# Antibody mutations against a FAS1 domain

This site on a betaproteobacterial FAS1 domain-containing protein posed a problem of mixed chemistry: an antibody had to match acidic, basic and nonpolar side chains, along with exposed backbone, on a surface made largely of loops.

Target sequence: MNTPDNDIVVNAANSPHFTTYSNALRAAGLESAYKGTGPFTVFAPTNDAFEKLPDGALNALLKDKAKLASVLNFHATRGAIYASEMRSHELPSLQGEALAITRSGTDLDTGFSVNGANGSKKEIEASNGIIHGIDTVMMPKG

Starting antibody Fv: VH: EVQLVESGGGLVQPGGSLRLSCAASGFTFSEYSMNWVRQAPGKGLEWVGFIRPSTKFITTEYSTSVKGRFTISRDNSKNTLYLQMNSLRAEDTAVYYCARADGWQVFDFWGQGTLVTVSS VL: DIQMTQSPSSLSASVGDRVTITCRASSSVNYLHWYQQKPGKAPKLLIYDASSLASGVPSRFSGSGSGTDYTLTISSLQPEDFATYYCQQGDKYTATFGQGTKLEIK

Folding the sequences together gives this model.
Amino acid sequence: MNTPDNDIVVNAANSPHFTTYSNALRAAGLESAYKGTGPFTVFAPTNDAFEKLPDGALNALLKDKAKLASVLNFHATRGAIYASEMRSHELPSLQGEALAITRSGTDLDTGFSVNGANGSKKEIEASNGIIHGIDTVMMPKG
Amino acid sequence: EVQLVESGGGLVQPGGSLRLSCAASGFTFSEYSMNWVRQAPGKGLEWVGFIRPSTKFITTEYSTSVKGRFTISRDNSKNTLYLQMNSLRAEDTAVYYCARADGWQVFDFWGQGTLVTVSS
Amino acid sequence: DIQMTQSPSSLSASVGDRVTITCRASSSVNYLHWYQQKPGKAPKLLIYDASSLASGVPSRFSGSGSGTDYTLTISSLQPEDFATYYCQQGDKYTATFGQGTKLEIK
Repeated sequence: MNTPDNDIVVNAANSPHFTTYSNALRAAGLESAYKGTGPFTVFAPTNDAFEKLPDGALNALLKDKAKLASVLNFHATRGAIYASEMRSHELPSLQGEALAITRSGTDLDTGFSVNGANGSKKEIEASNGIIHGIDTVMMPKG
Repeated sequence: EVQLVESGGGLVQPGGSLRLSCAASGFTFSEYSMNWVRQAPGKGLEWVGFIRPSTKFITTEYSTSVKGRFTISRDNSKNTLYLQMNSLRAEDTAVYYCARADGWQVFDFWGQGTLVTVSS
Repeated sequence: DIQMTQSPSSLSASVGDRVTITCRASSSVNYLHWYQQKPGKAPKLLIYDASSLASGVPSRFSGSGSGTDYTLTISSLQPEDFATYYCQQGDKYTATFGQGTKLEIK
């Protein structure tokens, strides 16, 4: 059950949209980190977002714990950021590389993007942060 | 259609208290920061304060003119924003507007306001 | 605290005129917005982030500027533009309005 009293890890695991993301957190050994105090904002790829990866890419990532952890930390930043509070600017990711937020209007229906990945309006408030669904897996350069 | 409707204004003596309400509809209230903005008769707009969207990460801020006397709260289950005004002064006389914020304090929708008169 | 000063405080102009209103911040700001308020009505957002038009706002309205100096321009004044105009800076948590500019039609 998704509730504001549950942490990011529990809420992701209980969501039908983030089962791949939840499995990835476990495979990377990051569950304890994302159960921390926070607050965190995570831009979690939906299951559909993971399906857009080239054939075999997800499996290769799941077998490389260090690279998977880097990719997952690239999807997170410190602080609790609601969708309506986003504006065009850069944020540091937990991985280190920047997340470029883009907003094109003042209505939630216009949405946001992060490094070109579009927000899916699947926002979940958690005890230690906020989950925003995105439609594409972001890959860090380094 | 986004609607914001303020209520609770009226005549109050200096030193008194009053609670304003703002009923929201037509949008997901819990996802937006909300603000109070006031306007004394014949004067300009003055920002009063703000409250974040939240059940867990509540943040409020106030203008220096009202800090310590006014408290902003919200009830997301009732789609309602509140302004508790204490220790009221004559200079608090104004129309009080409820405003929705998007981005960083872009006030994209406003209510029609409720008049507060502080007079002995 | 950042103070916002608008110029002029009031002006008169004719239908069809090009009108310019300025807003100066006491220190550099990143995000400036403009509002229109008609008598007895709530303010209405015109321009956000210095130059972006709000939904439904006619293209005769435009905004420009950066740092401390910002401008609202009406390229061809219409009778319905008779109003008071406010600039407003905002950061993540706070906001400050200019004192307003009253636009009257000759």

Residues are numbered sequentially along each chain. All structures and outcomes were computed, and none was measured at the bench. Each mutant was built on and compared with the current lead, initially the starting antibody.

## Heavy-chain D102E

Heavy-chain D102 in CDR-H3 formed a salt bridge with target R103 and hydrogen-bonded to the target D107 backbone. Lengthening it to glutamate was predicted to be tolerated, without displacing the current lead. The salt bridge survived and the new side chain lay against target T106, suggesting an even trade.

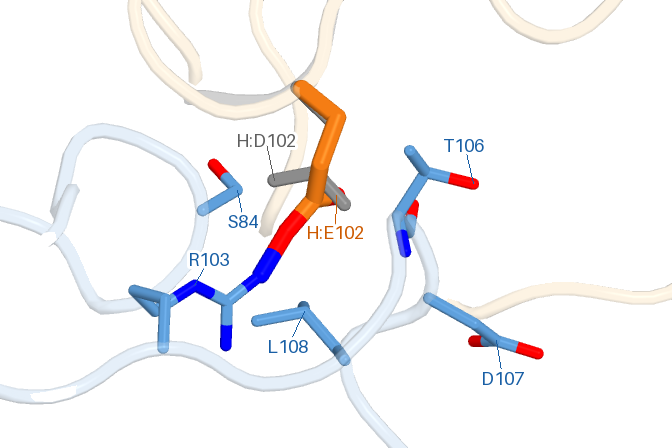
Heavy-chain D102E, with the old side chain gray, the new one orange, and target residues including R103, T106 and D107 blue. Only one of the repeated predictions is pictured each time, with dashes for its possible hydrogen bonds; the text counts only contacts that most of the models share.

## Heavy-chain Y32Q and T55Y

Heavy-chain Y32 in CDR-H1 rested on target S84 and L108, bonding to the latter's backbone, while heavy-chain T55 in CDR-H2 hydrogen-bonded to target E125. Y32Q with T55Y was predicted to be severely damaging and was dropped. No reliable binding geometry emerged, so lost aromatic packing could not be distinguished from added bulk.

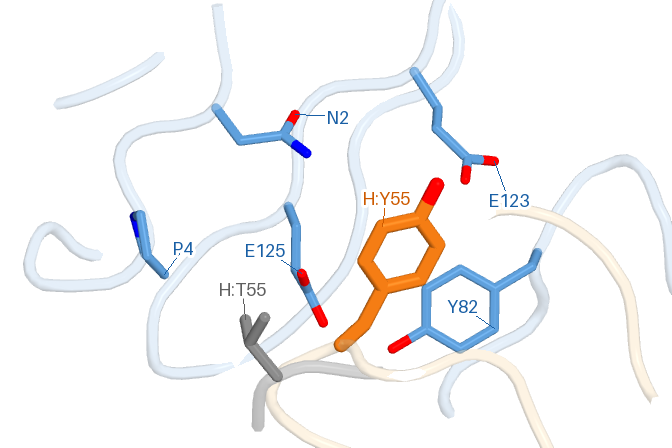
Heavy-chain T55Y with target P4, Y82 and E125.

## Heavy-chain T55P and W104Y

Heavy-chain T55, the partner of target E125, became proline. Heavy-chain W104 in CDR-H3, which touched target R87 and H89 and bonded to the E85 backbone, became tyrosine. The pair was predicted to impair binding and was discarded. The modelled complex was uncertain, though proline's missing backbone NH or tyrosine's smaller ring might have mattered.

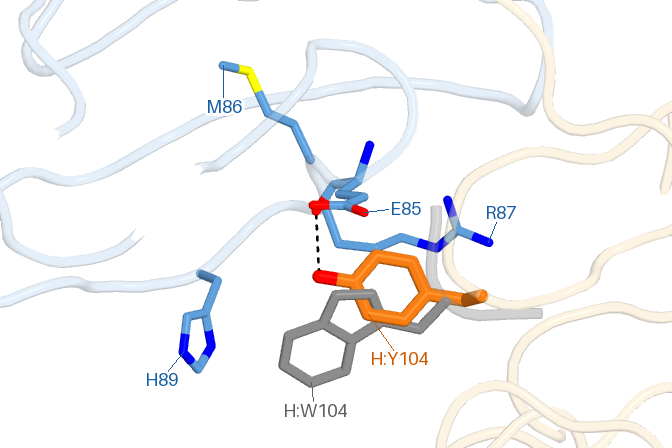
Heavy-chain W104Y with target E85, R87 and H89.

## Heavy-chain R52Y

Heavy-chain R52 in CDR-H2 paired with target E85, lay against target Y82 and bonded to the target A80 backbone. Tyrosine here was computed to be highly unfavorable and was rejected. The antibody could not be placed confidently, plausibly because a neutral ring lacked arginine's charge and reach.

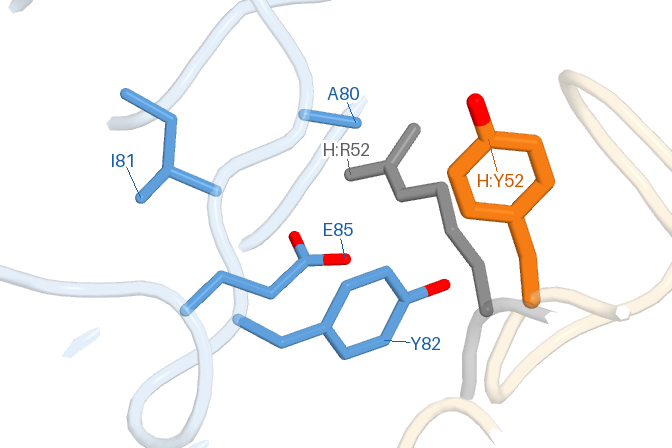
Heavy-chain R52Y with target A80, Y82 and E85.

## Heavy-chain F57Y and G103L

Heavy-chain F57 in CDR-H2 nestled against target P39, A80, N128 and G129, and heavy-chain G103 in CDR-H3 bonded backbone to backbone with target S84. The predicted effect of F57Y with G103L was strongly negative, and neither was kept. Leucine may have obstructed the close backbone approach, but without a dependable structure the added hydroxyl remained suspect too.

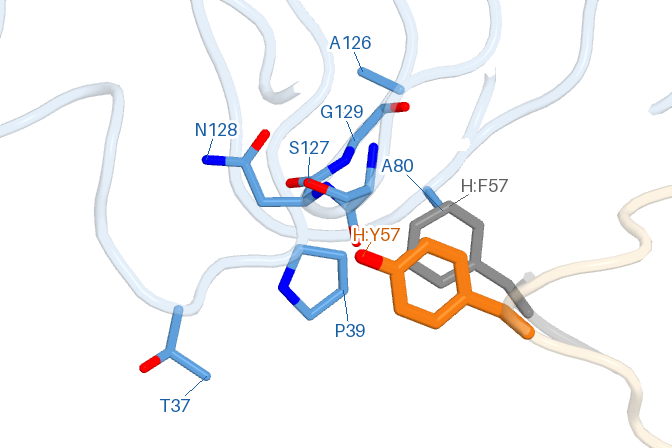
Heavy-chain F57Y overlaid on the earlier design's pose, with target P39, A80 and N128.

## Heavy-chain D108S and light-chain Y31S

Serine replaced both heavy-chain D108 in CDR-H3, which grazed target T106, and light-chain Y31 in CDR-L1, which leaned on and hydrogen-bonded to target R87. Predicted to be advantageous, this mutant became the current lead.

Neither serine made much contact. The light-chain N30 backbone now bonded to target R87, while heavy-chain D102 lost its salt bridge to target R103. These contacts did not clearly explain the gain or single out either mutation.

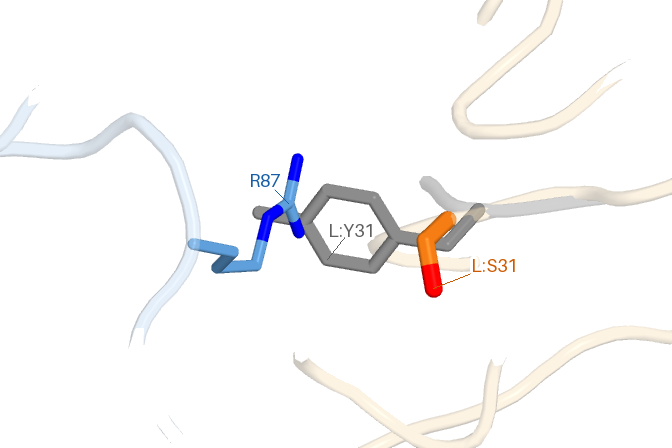
Light-chain Y31S with target R87.

## Heavy-chain W104Y

Heavy-chain W104, still against target R87 and H89, was changed to tyrosine alone. The mutation was predicted to be harmful and was left out. Tyrosine reached target R87 but not H89, and the light-chain N30 hydrogen bond disappeared. Tryptophan's larger ring system was probably needed to span both side chains.

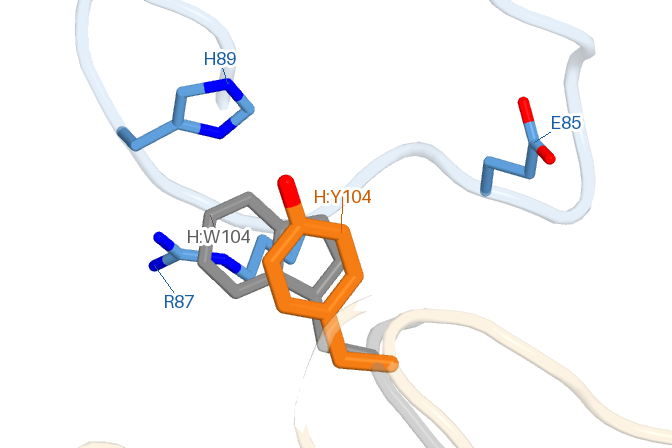
Heavy-chain W104Y beside target E85, R87 and H89.

## Heavy-chain Y32T and F57Q

Heavy-chain Y32 now touched target S84, and heavy-chain F57 covered the patch around target P39 and A80. Together, Y32T and F57Q were predicted to impair binding greatly and were abandoned. No trustworthy arrangement was found; the smaller polar side chains may have failed to replace one or both rings.

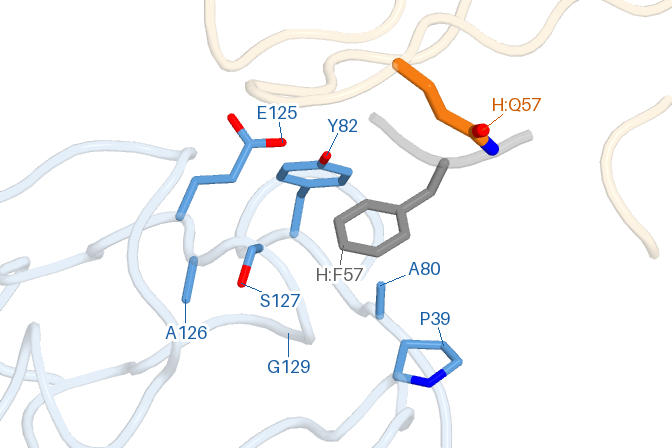
Heavy-chain F57Q overlaid on the earlier design's pose, with target P39, A80 and Y82.

## Heavy-chain E31Y and light-chain S55Y

Heavy-chain E31 in CDR-H1 bonded through its backbone to target S84, and light-chain S55 in CDR-L2 brushed target D107. Tyrosines at both were predicted to be harmless but were not adopted. The backbone bond persisted, light-chain Y55 found no stable partner, and heavy-chain D102 regained its salt bridge to target R103. Neither new ring appeared to add useful packing.

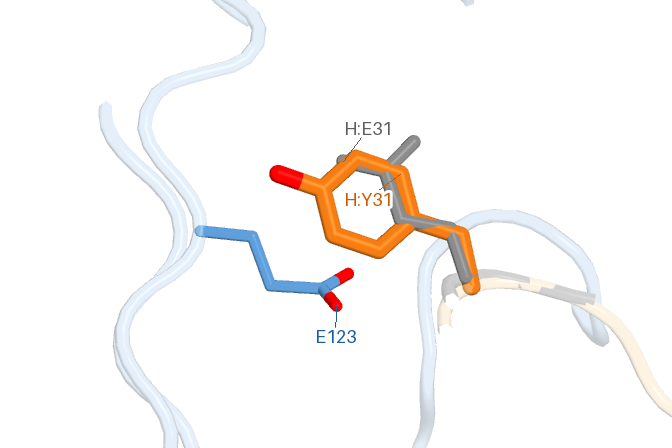
Heavy-chain E31Y with target E123.

## Heavy-chain Y32I and F57H

Isoleucine replaced heavy-chain Y32 beside target S84, and histidine replaced heavy-chain F57 on the target P39 patch. The combination was computed to be very unfavorable, so the current lead stood. Its placement was unresolved. An aliphatic group at the first position, a smaller polar ring at the second, or both apparently fitted poorly.

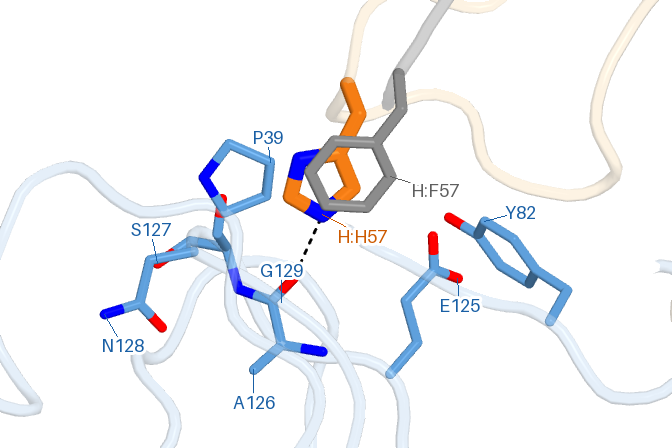
Heavy-chain F57H with target P39, N128 and G129.

## Heavy-chain D102F and F107L

In CDR-H3, heavy-chain D102 only skimmed target S84 and L108, and heavy-chain F107 had no consistent target contact. D102F with F107L was predicted to improve binding greatly and became the current lead.

Heavy-chain F102 settled against target S84, R103, G105, T106, D107 and L108. Heavy-chain Y32 and R100 gained bonds to the backbones of target L108 and T106, respectively, and heavy-chain S108 met target T106. Even polar loops offer flat peptide groups and aliphatic carbons, which probably suited a ring, although this mutant did not separate the two mutations.

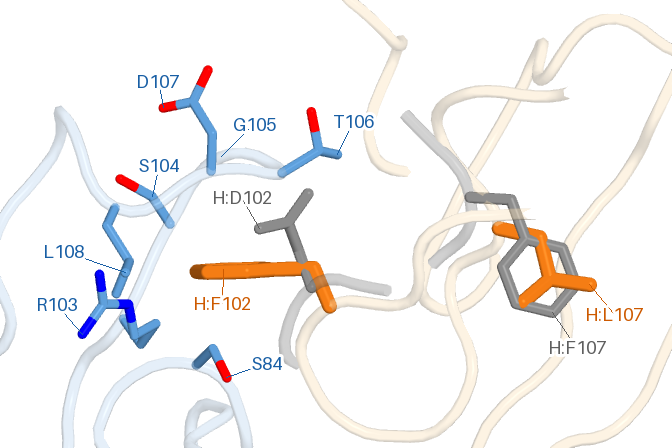
Heavy-chain D102F and F107L with target S84 and R103 through L108.

## Heavy-chain S33K and P53T

Heavy-chain S33 in CDR-H1 lightly touched target S84 and E85, while heavy-chain P53 in CDR-H2 sat against target Y82. S33K with P53T was predicted to be very harmful and was discarded. Lysine contacted target E85 without forming a salt bridge, and threonine only grazed target Y82 and S84. An unpaired charge or the lost proline packing could have been responsible.

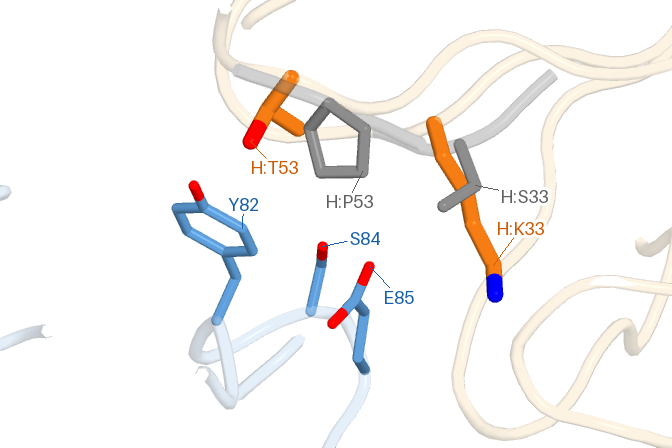
Heavy-chain S33K and P53T with target Y82, S84 and E85.

## Heavy-chain F102G

Heavy-chain F102, lodged between target S84 and the R103–L108 loop, was cut back to glycine. The predicted effect was sharply negative, so phenylalanine stayed. Glycine scarcely reached target S84, and hydrogen bonds from heavy-chain R100 and light-chain N30 vanished. This suggested that the ring itself mattered, beyond mere removal of aspartate's charge.

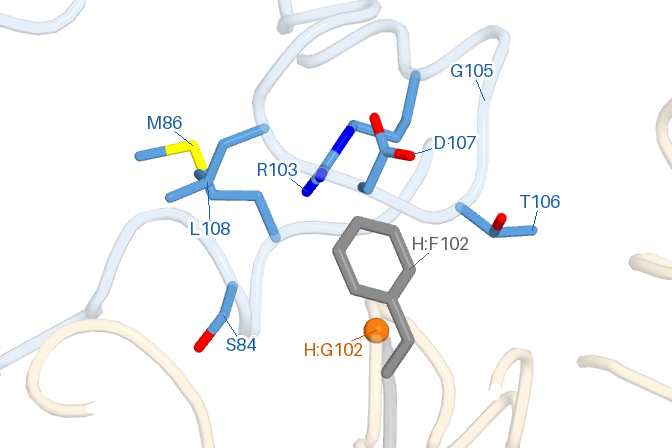
Heavy-chain F102G with target S84, R103, T106 and L108.

## Light-chain N30S

Light-chain N30 in CDR-L1 held target R87 through a backbone hydrogen bond. Serine was predicted to be tolerated, leaving the current lead unchanged. It made the same bond, which presumably depended little on the side chain.

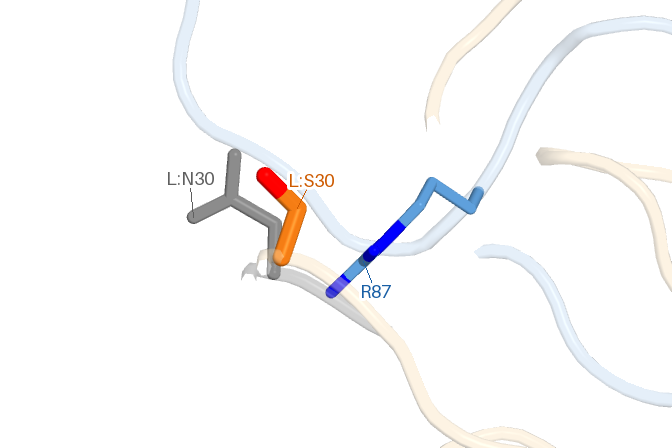
Light-chain N30S with target R87.

## Heavy-chain T55V

Heavy-chain T55 had no persistent target contact in the current lead. Valine was computed to be neutral and was not carried forward. It likewise found no partner, so exchanging a hydroxyl for a methyl probably changed little.

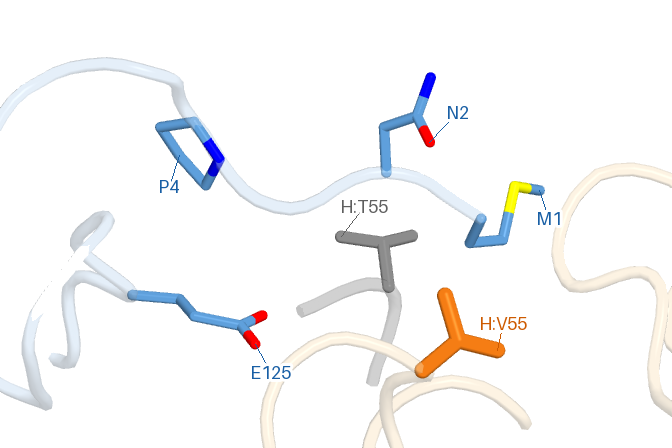
Heavy-chain T55V with target N2, P4 and E125.

## Heavy-chain S54G

Heavy-chain S54 in CDR-H2 hydrogen-bonded to target Y82 and E125 and pressed against the former. Trimming it to glycine was predicted to be helpful, and this mutant became the current lead.

Glycine made only glancing contact, but heavy-chain T55 gained a backbone bond to target E125. Heavy-chain F57 gained one to target Y82 and also reached target I130. Glycine's small size and flexibility may have let the loop seat more closely.

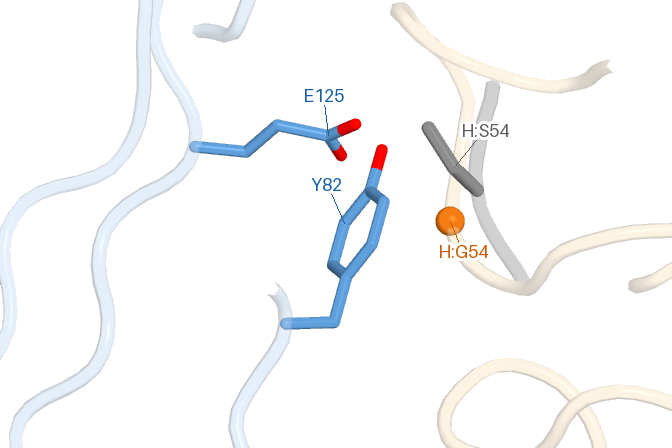
Heavy-chain S54G with target Y82 and E125.

## Heavy-chain Y32L

Heavy-chain Y32 lay against target S84 and L108 and bonded to the latter's backbone. Leucine was predicted to be highly damaging and was rejected. It merely brushed target S84 and T110, while heavy-chain E31, R100 and F102 lost contacts with target L108, T106 and S84, respectively. Tyrosine's ring and hydroxyl therefore seemed to support neighboring interactions too.

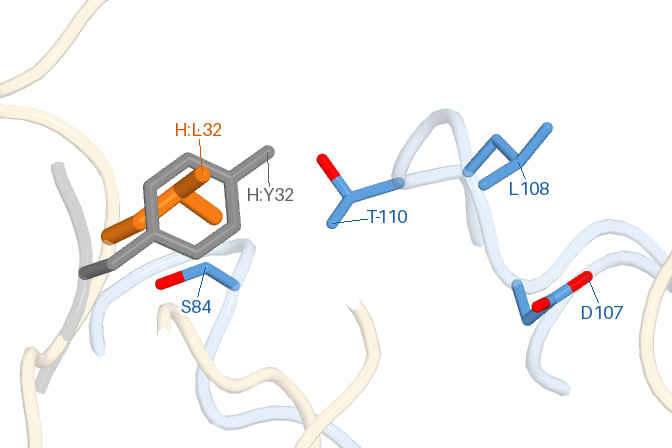
Heavy-chain Y32L with target S84, L108 and T110.

## The resulting design

The best design carried heavy-chain S54G, D102F, F107L and D108S with light-chain Y31S. It was predicted to bind far better than the starting antibody, with a confidently modelled interface.

Final sequence: VH: EVQLVESGGGLVQPGGSLRLSCAASGFTFSEYSMNWVRQAPGKGLEWVGFIRPGTKFITTEYSTSVKGRFTISRDNSKNTLYLQMNSLRAEDTAVYYCARAFGWQVLSFWGQGTLVTVSS VL: DIQMTQSPSSLSASVGDRVTITCRASSSVNSLHWYQQKPGKAPKLLIYDASSLASGVPSRFSGSGSGTDYTLTISSLQPEDFATYYCQQGDKYTATFGQGTKLEIK

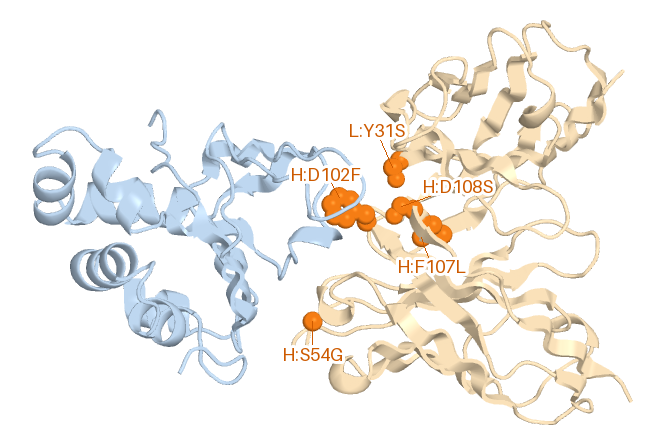
The final complex, with the target pale blue, the antibody pale orange and side chains differing from the start as orange spheres.

## What this target wanted

The predictions favored three heavy-chain aromatics on one side of the site: F102 against the target R103–L108 loop, Y32 bonding to the target L108 backbone, and W104 spanning target R87 and H89. In heavy-chain CDR-H2, they favored positively charged R52 opposite target E85, and glycine at position 54. Heavy-chain P53 and F57 supplied nonpolar packing and G103 a backbone bond, though these three were mutated only alongside other positions.

Heavy-chain E31 and light-chain N30, which bonded through their backbones, accepted the substitutions tried. The changes to avoid, as modelled, were shrinking or removing the rings at heavy-chain 32, 102 and 104, and giving up the arginine at heavy-chain 52.